# Reshaping a two-helix binder against the toluene tolerance protein

The target is the bacterial toluene tolerance protein, and the binder is a 66-residue minibinder.

Target sequence: MFKKIALLLGLMTSMLFSLSAQAAVDATDPNALVDQAAKQTFARLKADQTQVKSNPDHLRVIIREELLPYVDNRFAAYKVLGNQIKETTEAQRNAFVEVFTEYMVSSYADALAHFDKQTVKVEPGKAPSGNITAVNVSVKEAGKPDIFLEFKLRKNNKTGEWKAFDMVAEGISLLSAKQSELGGLIRQNGIDAVIAQLREHNAKPLVLKP

Starting design: SNAKEILVFLLQILLIIMLRLFADGGDEDTFKSIRKIRKILVPIYERLSGDDDDDDDEAVEKFLDQ

Co-folded model of the target and the binder:
């Protein structure tokens, strides 16, 4: 009896895990990817409201689990390095990708904390004609002007899968803003100093301010 | 250059104000006025940064293929 119960629990756990994996976002269609990733992130935020209220760092968990798999973190980090990448070692590049990705998780988590009654609409778009495309999104709330977002995505030619690498909010590229800030610091102080600064920043608890 | 950095900083401040007005239900006329100012500034920033971005893209693509 005891051995049969353990076997049944093992089978049920395996089936639940498999079903969750099969509900993954369609990364071969950039419009569907953005729509599905946004919907699952907001659904997870609603489901976890109690955890978020008691521990704001849970927003980082939501971002890592629901959003990061669909973000081209290495490409985004390398874009921040820009031409200075020629002066880096593989170890420096890997370290920078790690600290930059976690630095951006805090930014994504802070933005997610401010979503409550808004809805997201993926606007009609053209089929992509190359390896870079944009998906236009409207953030809507009754009685307020719309907020316009544009997600830039890059296709991996080996897998046919798209990943997002930039969000342009009201014409302001998040990636370009970080490139200007961090690229300037890298030119002035060197990449190792900036890696250390980001690592120190990332070690601090997430603090949500109004 | 410093001009690009100052302009990016200004654009980020304007975006934060727009997002706060959106979230907190602020004055719609103020929101639209900030949006108009931003629409003037973004093309100026893009002109200041355009040539550098193309060179950076070529370098980045080379390292991604490794």

Two binder helices lie against the target. On helix 1, V8, L11, Q12, L15, M18, L19 and F22 form a mostly greasy stripe over target residues such as I147, I172 and A177. On helix 2, F31 sits by the target's P145 and I147, R35 and R38 reach the acidic E170, and V60 and F63 cover a patch around the target's F75, Y78 and K86. The structures and the outcomes below all come from computer models, not from measurements, so real binding may differ.

Each candidate is compared with the current lead, the best design so far.

## A23F

A23 sits near the end of helix 1. Its small side chain adds little, but its backbone H-bonds to the target's K144. The edit puts a large aromatic ring there.

Predicted affinity increases, and A23F joins the current lead. F23 now packs against the target's H114, F115 and Q118, while its backbone H-bond to K144 is gone. The likely reason is the greasy, aromatic surface gained, which seems to outweigh the lost bond.

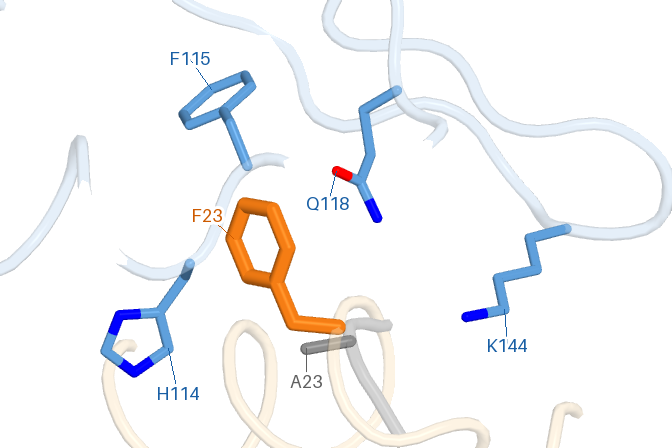
Close-up of A23F, with the old side chain in gray, the new one in orange and the target's H114, F115, Q118 and K144 in blue. In every panel, a dashed line is a polar contact in that particular model; the description keeps to bonds found in a majority of the models.

## E5D, Q12M and L64A

This candidate carries three edits. On helix 1, E5 forms a salt bridge with the target's R187 and Q12 packs on A177. Near the binder's C-terminus, L64 rests on the target's F75 and Y78.

Predicted affinity increases, and all three edits are kept. D5 now H-bonds to the target's S180, M12 reaches L174 as well as A177, and A64 keeps only F75. Methionine probably suits this greasy spot better than polar glutamine, but the edits came together, so none can claim the gain.

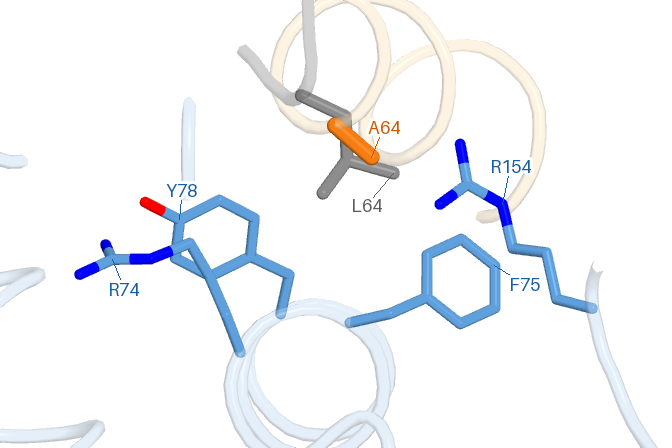
Close-up of L64A near the target's R74, F75, Y78 and R154.

## V8M and Q66N

V8, on helix 1, packs on the target's A177. Q66, the binder's final residue, only comes near K158. One edit lengthens a greasy side chain; the other shortens a polar one.

The computed ranking improves again: predicted affinity increases, and both edits enter the current lead. M8 spreads over the target's S176, A177 and S180, whereas N66 has no steady contact. That points to the longer methionine as the likelier contributor, although the pair was never split.

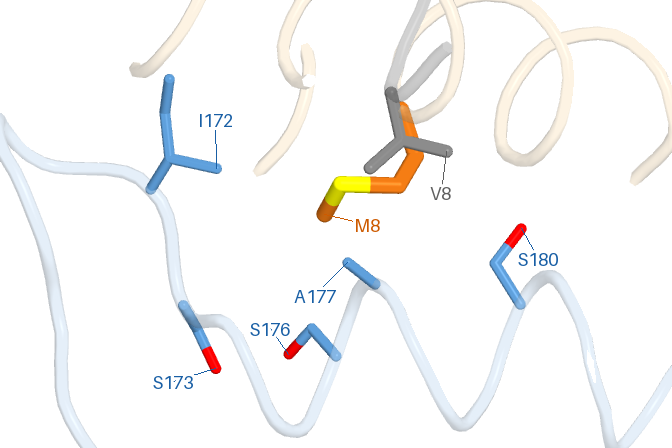
Close-up of V8M beside the target's I172, S173, S176, A177 and S180.

## D56I

D56, on helix 2, packs on the target's G82, and its side chain H-bonds to Q179 and to the backbone of N83. The edit swaps this charged residue for a greasy one.

Predicted affinity stays about the same, so the current lead keeps D56. I56 packs on G82 and N83 but makes neither H-bond. Perhaps the added greasy contact roughly pays for the lost polar ones.

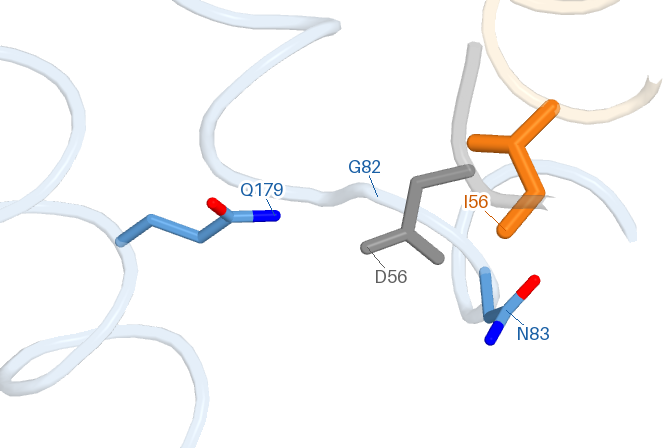
Close-up of D56I by the target's G82, N83 and Q179.

## F22Y, V42A and F63Y

F22, on helix 1, packs on the target's Q118, V139, E141, K144 and I147, and its backbone H-bonds to K144. On helix 2, V42 touches G171, and F63 covers Y78, I85, K86 and R93. Two edits add a hydroxyl to a ring, and one trims a side chain.

Predicted affinity decreases, and the current lead is unchanged. Y22 loses V139 and E141, A42 loses its steady contact, and Y63 keeps all of its own. Lost greasy contact at 22 and 42 may explain the drop, but the edits cannot be separated.

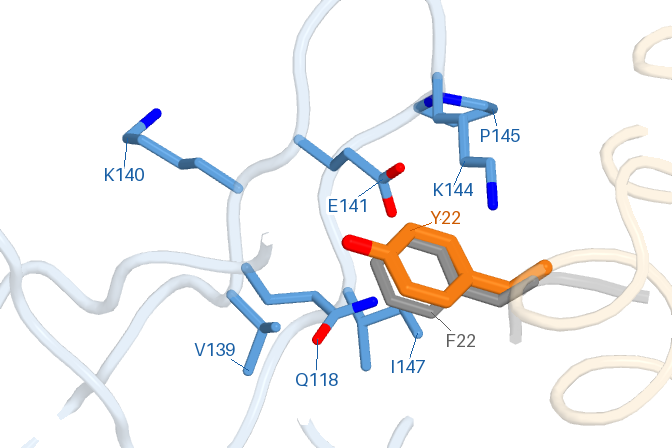
Close-up of F22Y with the target's Q118, V139, K140, E141, K144, P145 and I147.

## R35H

R35, on helix 2, does three jobs: it forms a salt bridge with the target's E170, its side chain H-bonds to the backbone of D146, and it packs on F148. Here it becomes histidine, alone.

With this edit, predicted affinity decreases, and R35 stays. H35 keeps only an H-bond to E170. Histidine is shorter and mostly uncharged at neutral pH, so it is probably a weaker partner for an acidic residue. Because nothing else changes, the loss belongs to this edit.

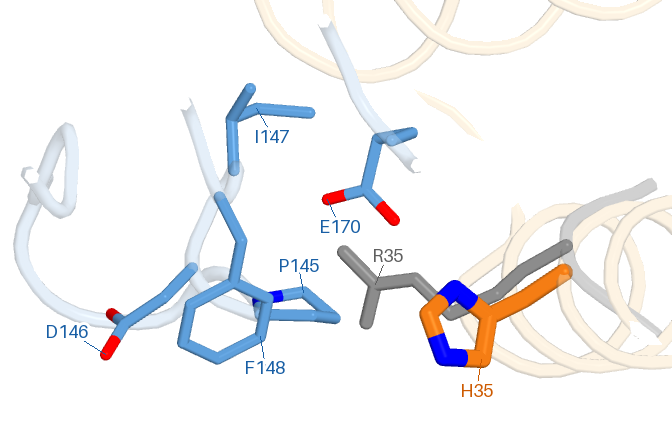
Close-up of R35H among the target's P145, D146, I147, F148 and E170.

## K32Y, D56I and D65P

D56I returns with two companions. K32, on helix 2, barely meets the target's P145, while D65, near the C-terminus, forms a salt bridge with R154. D56 has the contacts described earlier.

Predicted affinity increases, and the three edits are carried forward. Y32 packs on P145, I56 packs on G82, and P65 gives up the salt bridge. Nearby, the backbone of A64 now H-bonds to R154, and N66 packs on R154. D56I alone made no difference on this same lead, so the gain probably needs K32Y, D65P or both; an aromatic ring against proline is a plausible part of it.

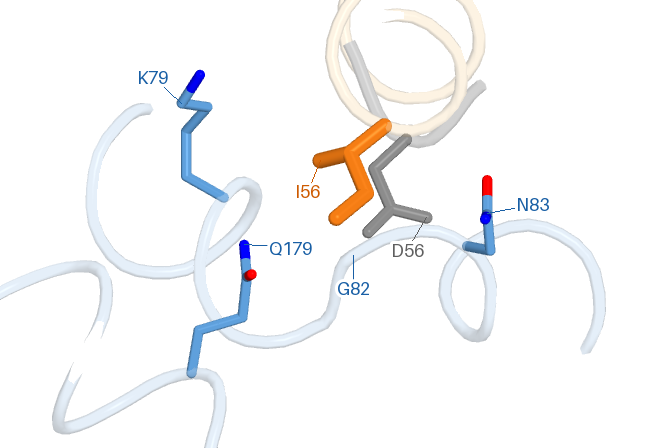
Close-up of D56I, here made with K32Y and D65P, by the target's K79, G82, N83 and Q179.

## S1M, F23V and V42A

S1, at the start of the chain, has no steady contact. F23 packs on the target's H114, F115 and Q118, and V42 on G171. Both of those become smaller greasy residues.

Predicted affinity decreases, so the current lead stands. V23 keeps H114 and regains a backbone H-bond to K144, but loses F115 and Q118; A42 hardly meets G171, and M1 touches nothing steadily. The likely cause is less greasy surface at 23, at 42 or at both.

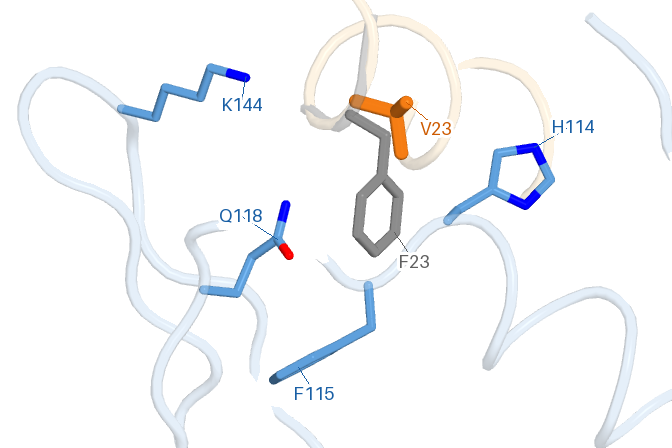
Close-up of F23V with the target's H114, F115, Q118 and K144.

## Y32W, D55N and F63W

All three positions are on helix 2. Y32 packs on the target's P145, D55 only comes close to N83, and F63 packs on Y78, I85, K86 and R93. Two edits bring in the larger ring of tryptophan, and one removes a charge.

Predicted affinity decreases, and none of the edits is kept. W32 still packs on P145, and N55 is no closer to N83 than before. W63 loses K86, and elsewhere Y45 loses S176. Tryptophan's bulk may fit poorly at 63, but the contacts explain the result only in part.

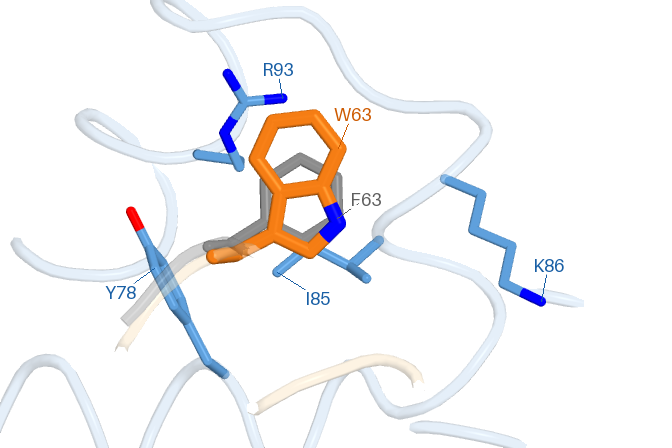
Close-up of F63W against the target's Y78, I85, K86 and R93.

## M8Q, F23S and N66T

M8 packs on the target's I172, S176, A177 and S180, and F23 on H114, F115 and Q118. N66 packs on R154 and H-bonds to it and to the backbone of K155. The edits put polar side chains at all three positions.

Predicted affinity decreases by a large margin, and the current lead remains. Q8 keeps only S176 and A177, and S23 has just a backbone H-bond to K144. T66 actually gains H-bonds to the target's N131 and N157. The probable cause is the greasy contact lost on helix 1, though the shares of M8Q and F23S are unknown.

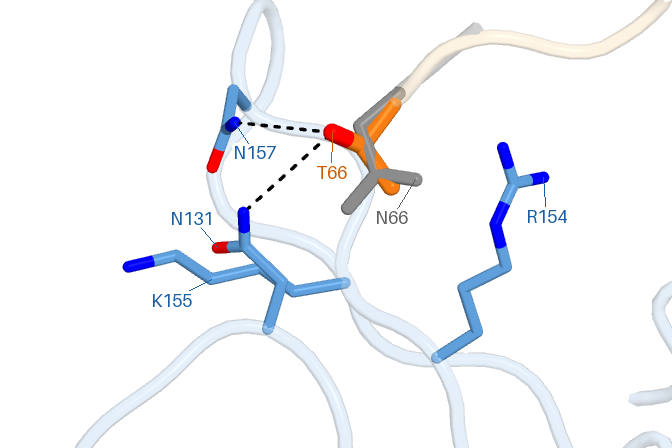
Close-up of N66T near the target's N131, R154, K155 and N157.

## R38A and V42I

These neighbors on helix 2 face the same stretch of target. R38 forms a salt bridge with E170, H-bonds to its backbone through the side chain, and packs on E170 and I172. V42 packs on G171. One edit removes a charged side chain, and the other enlarges a greasy one.

Predicted affinity increases, and both edits join the current lead. A38 has no steady contact, while I42 packs on I172 as well as G171. The extra greasy contact at 42 is the visible gain, and R38's polar contacts look dispensable, at least beside I42.

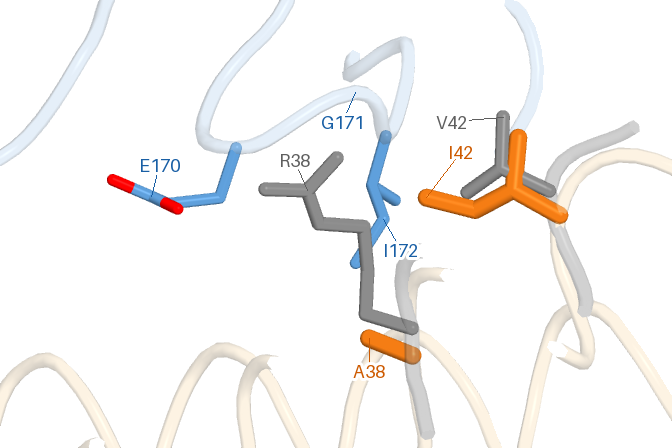
Close-up of V42I and R38A beside the target's E170, G171 and I172.

## L21I and E58K

L21, on helix 1, and E58, on helix 2, have no steady contact with the target. The first edit only reshapes a greasy side chain; the second reverses a charge.

Predicted affinity is essentially unchanged, and the current lead stays as it is. I21 merely approaches K144, and K58 touches nothing. Edits this far from the interface would be expected to matter little.

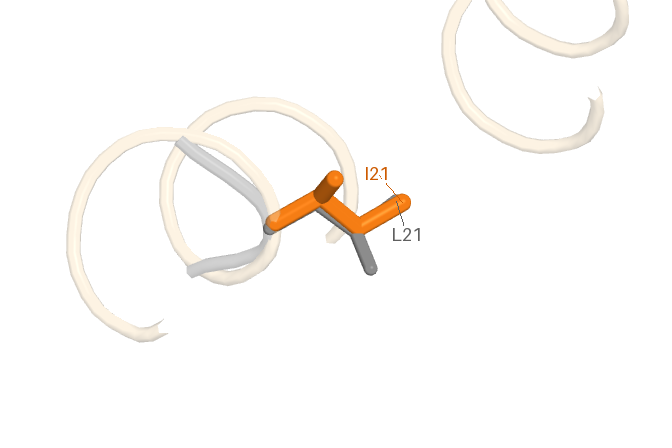
Close-up of L21I, where no target residue is close enough to be drawn.

## F9S, F22A and D55E

F9, on helix 1, makes no steady contact. F22 now packs on the target's Q118, V139, K140, E141, K144 and I147, with its backbone H-bonded to K144. D55 sits close to N83.

Predicted affinity holds about level, so the edits are not carried forward. A22 keeps only I147, E55 H-bonds to N83, and the backbone of F23 takes up an H-bond to K144. These small gains may offset the loss at 22, but the contacts do not settle it.

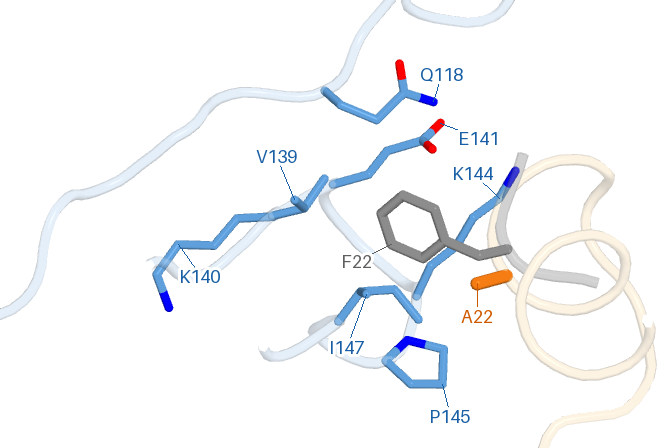
Close-up of F22A with the target's Q118, V139, K140, E141, K144, P145 and I147.

## F22A, D24E and E28P

F22A appears again, beside two edits near the turn between the helices. D24 has no steady contact, and E28 packs on the target's P145.

Once more, predicted affinity barely moves, and the current lead is retained. A22 again keeps only I147, E24 just nears K144 and P210, and P28 loosens from P145. As before, F23's backbone H-bonds to K144. F22's many contacts seem to count for less than their number suggests.

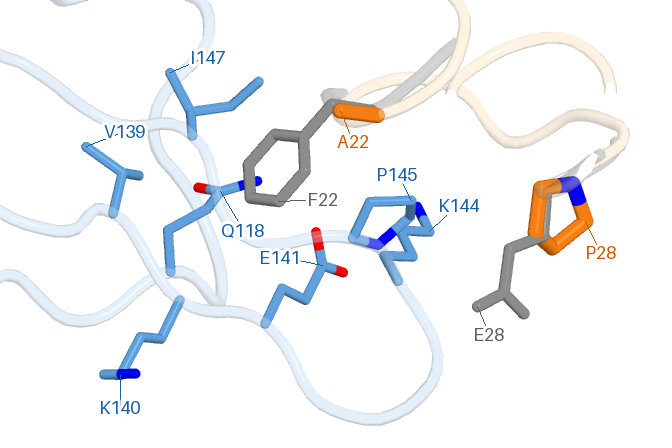
Close-up of F22A and E28P near the target's Q118, V139, K140, E141, K144, P145 and I147.

## D55E

Now D55E is tried by itself. D55, on helix 2, lies near the target's N83 without a firm contact, and the edit lengthens the side chain but keeps its charge.

Predicted affinity shows no clear change, and D55 remains. E55 also stays only near N83, which fits the flat result.

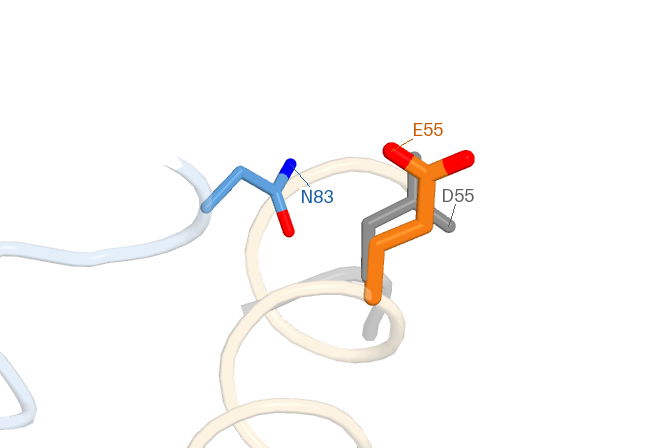
Close-up of D55E by the target's N83.

## D5E, F23Y and I42M

D5 H-bonds to the target's S180 and forms a salt bridge with R187. F23 packs on H114, F115 and Q118, and I42 on G171 and I172. The edits lengthen an acid, add a hydroxyl to a ring and replace a branched side chain with a flexible one.

Predicted affinity decreases, and the current lead keeps its residues. E5 loses S180, while Y23 keeps H114 and gains a backbone H-bond to K144 but loses F115 and Q118. M42 holds both contacts. The polar hydroxyl may suit the spot at 23 poorly, though D5E could share the blame.

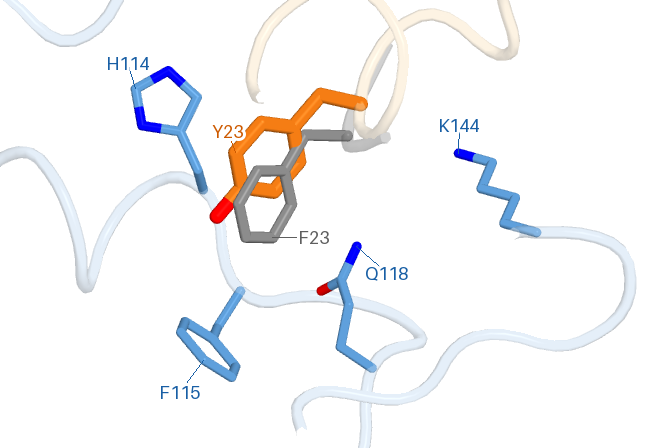
Close-up of F23Y with the target's H114, F115, Q118 and K144.

## The best design

The overall best is the lead formed by R38A and V42I, which also carries E5D, V8M, Q12M, A23F, K32Y, D56I, L64A, D65P and Q66N. Its predicted affinity is far higher than the starting design's.

Final design: SNAKDILMFLLMILLIIMLRLFFDGGDEDTFYSIRKIAKILIPIYERLSGDDDDDIDEAVEKFAPN

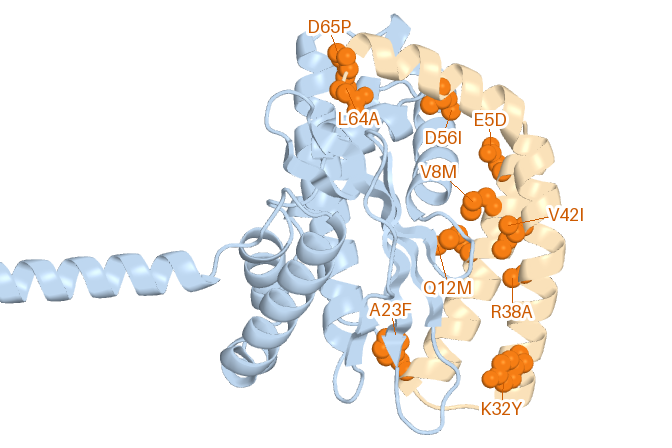
The whole final complex, with the target in pale blue, the binder in pale orange and the side chains that differ from the start as orange spheres.

## What this target wants from a binder

The predictions favor a greasy helix 1. Position 23 has the clearest case: phenylalanine beats alanine on its own, and every candidate that replaces it with valine, serine or tyrosine does worse, though always with other edits. Methionine is favored at 8 and 12, next to the target's A177, but neither was tested alone. Position 22 is more tolerant: alanine appears there twice without a clear loss.

On helix 2, keep arginine at 35 for the target's E170 and D146; this is the one loss traced to a single edit. Isoleucine looks good at 42, where alanine appears only in weaker candidates, and tyrosine looks good at 32, against P145. Phenylalanine is the safer choice at 63. Position 56 accepts either aspartate or isoleucine, and R38 can go when I42 is present.

The main things to avoid are polar or shrunken side chains at 8 and 23, and the loss of R35's charge. Counting contacts is not enough, since some that look rich prove dispensable in the predictions.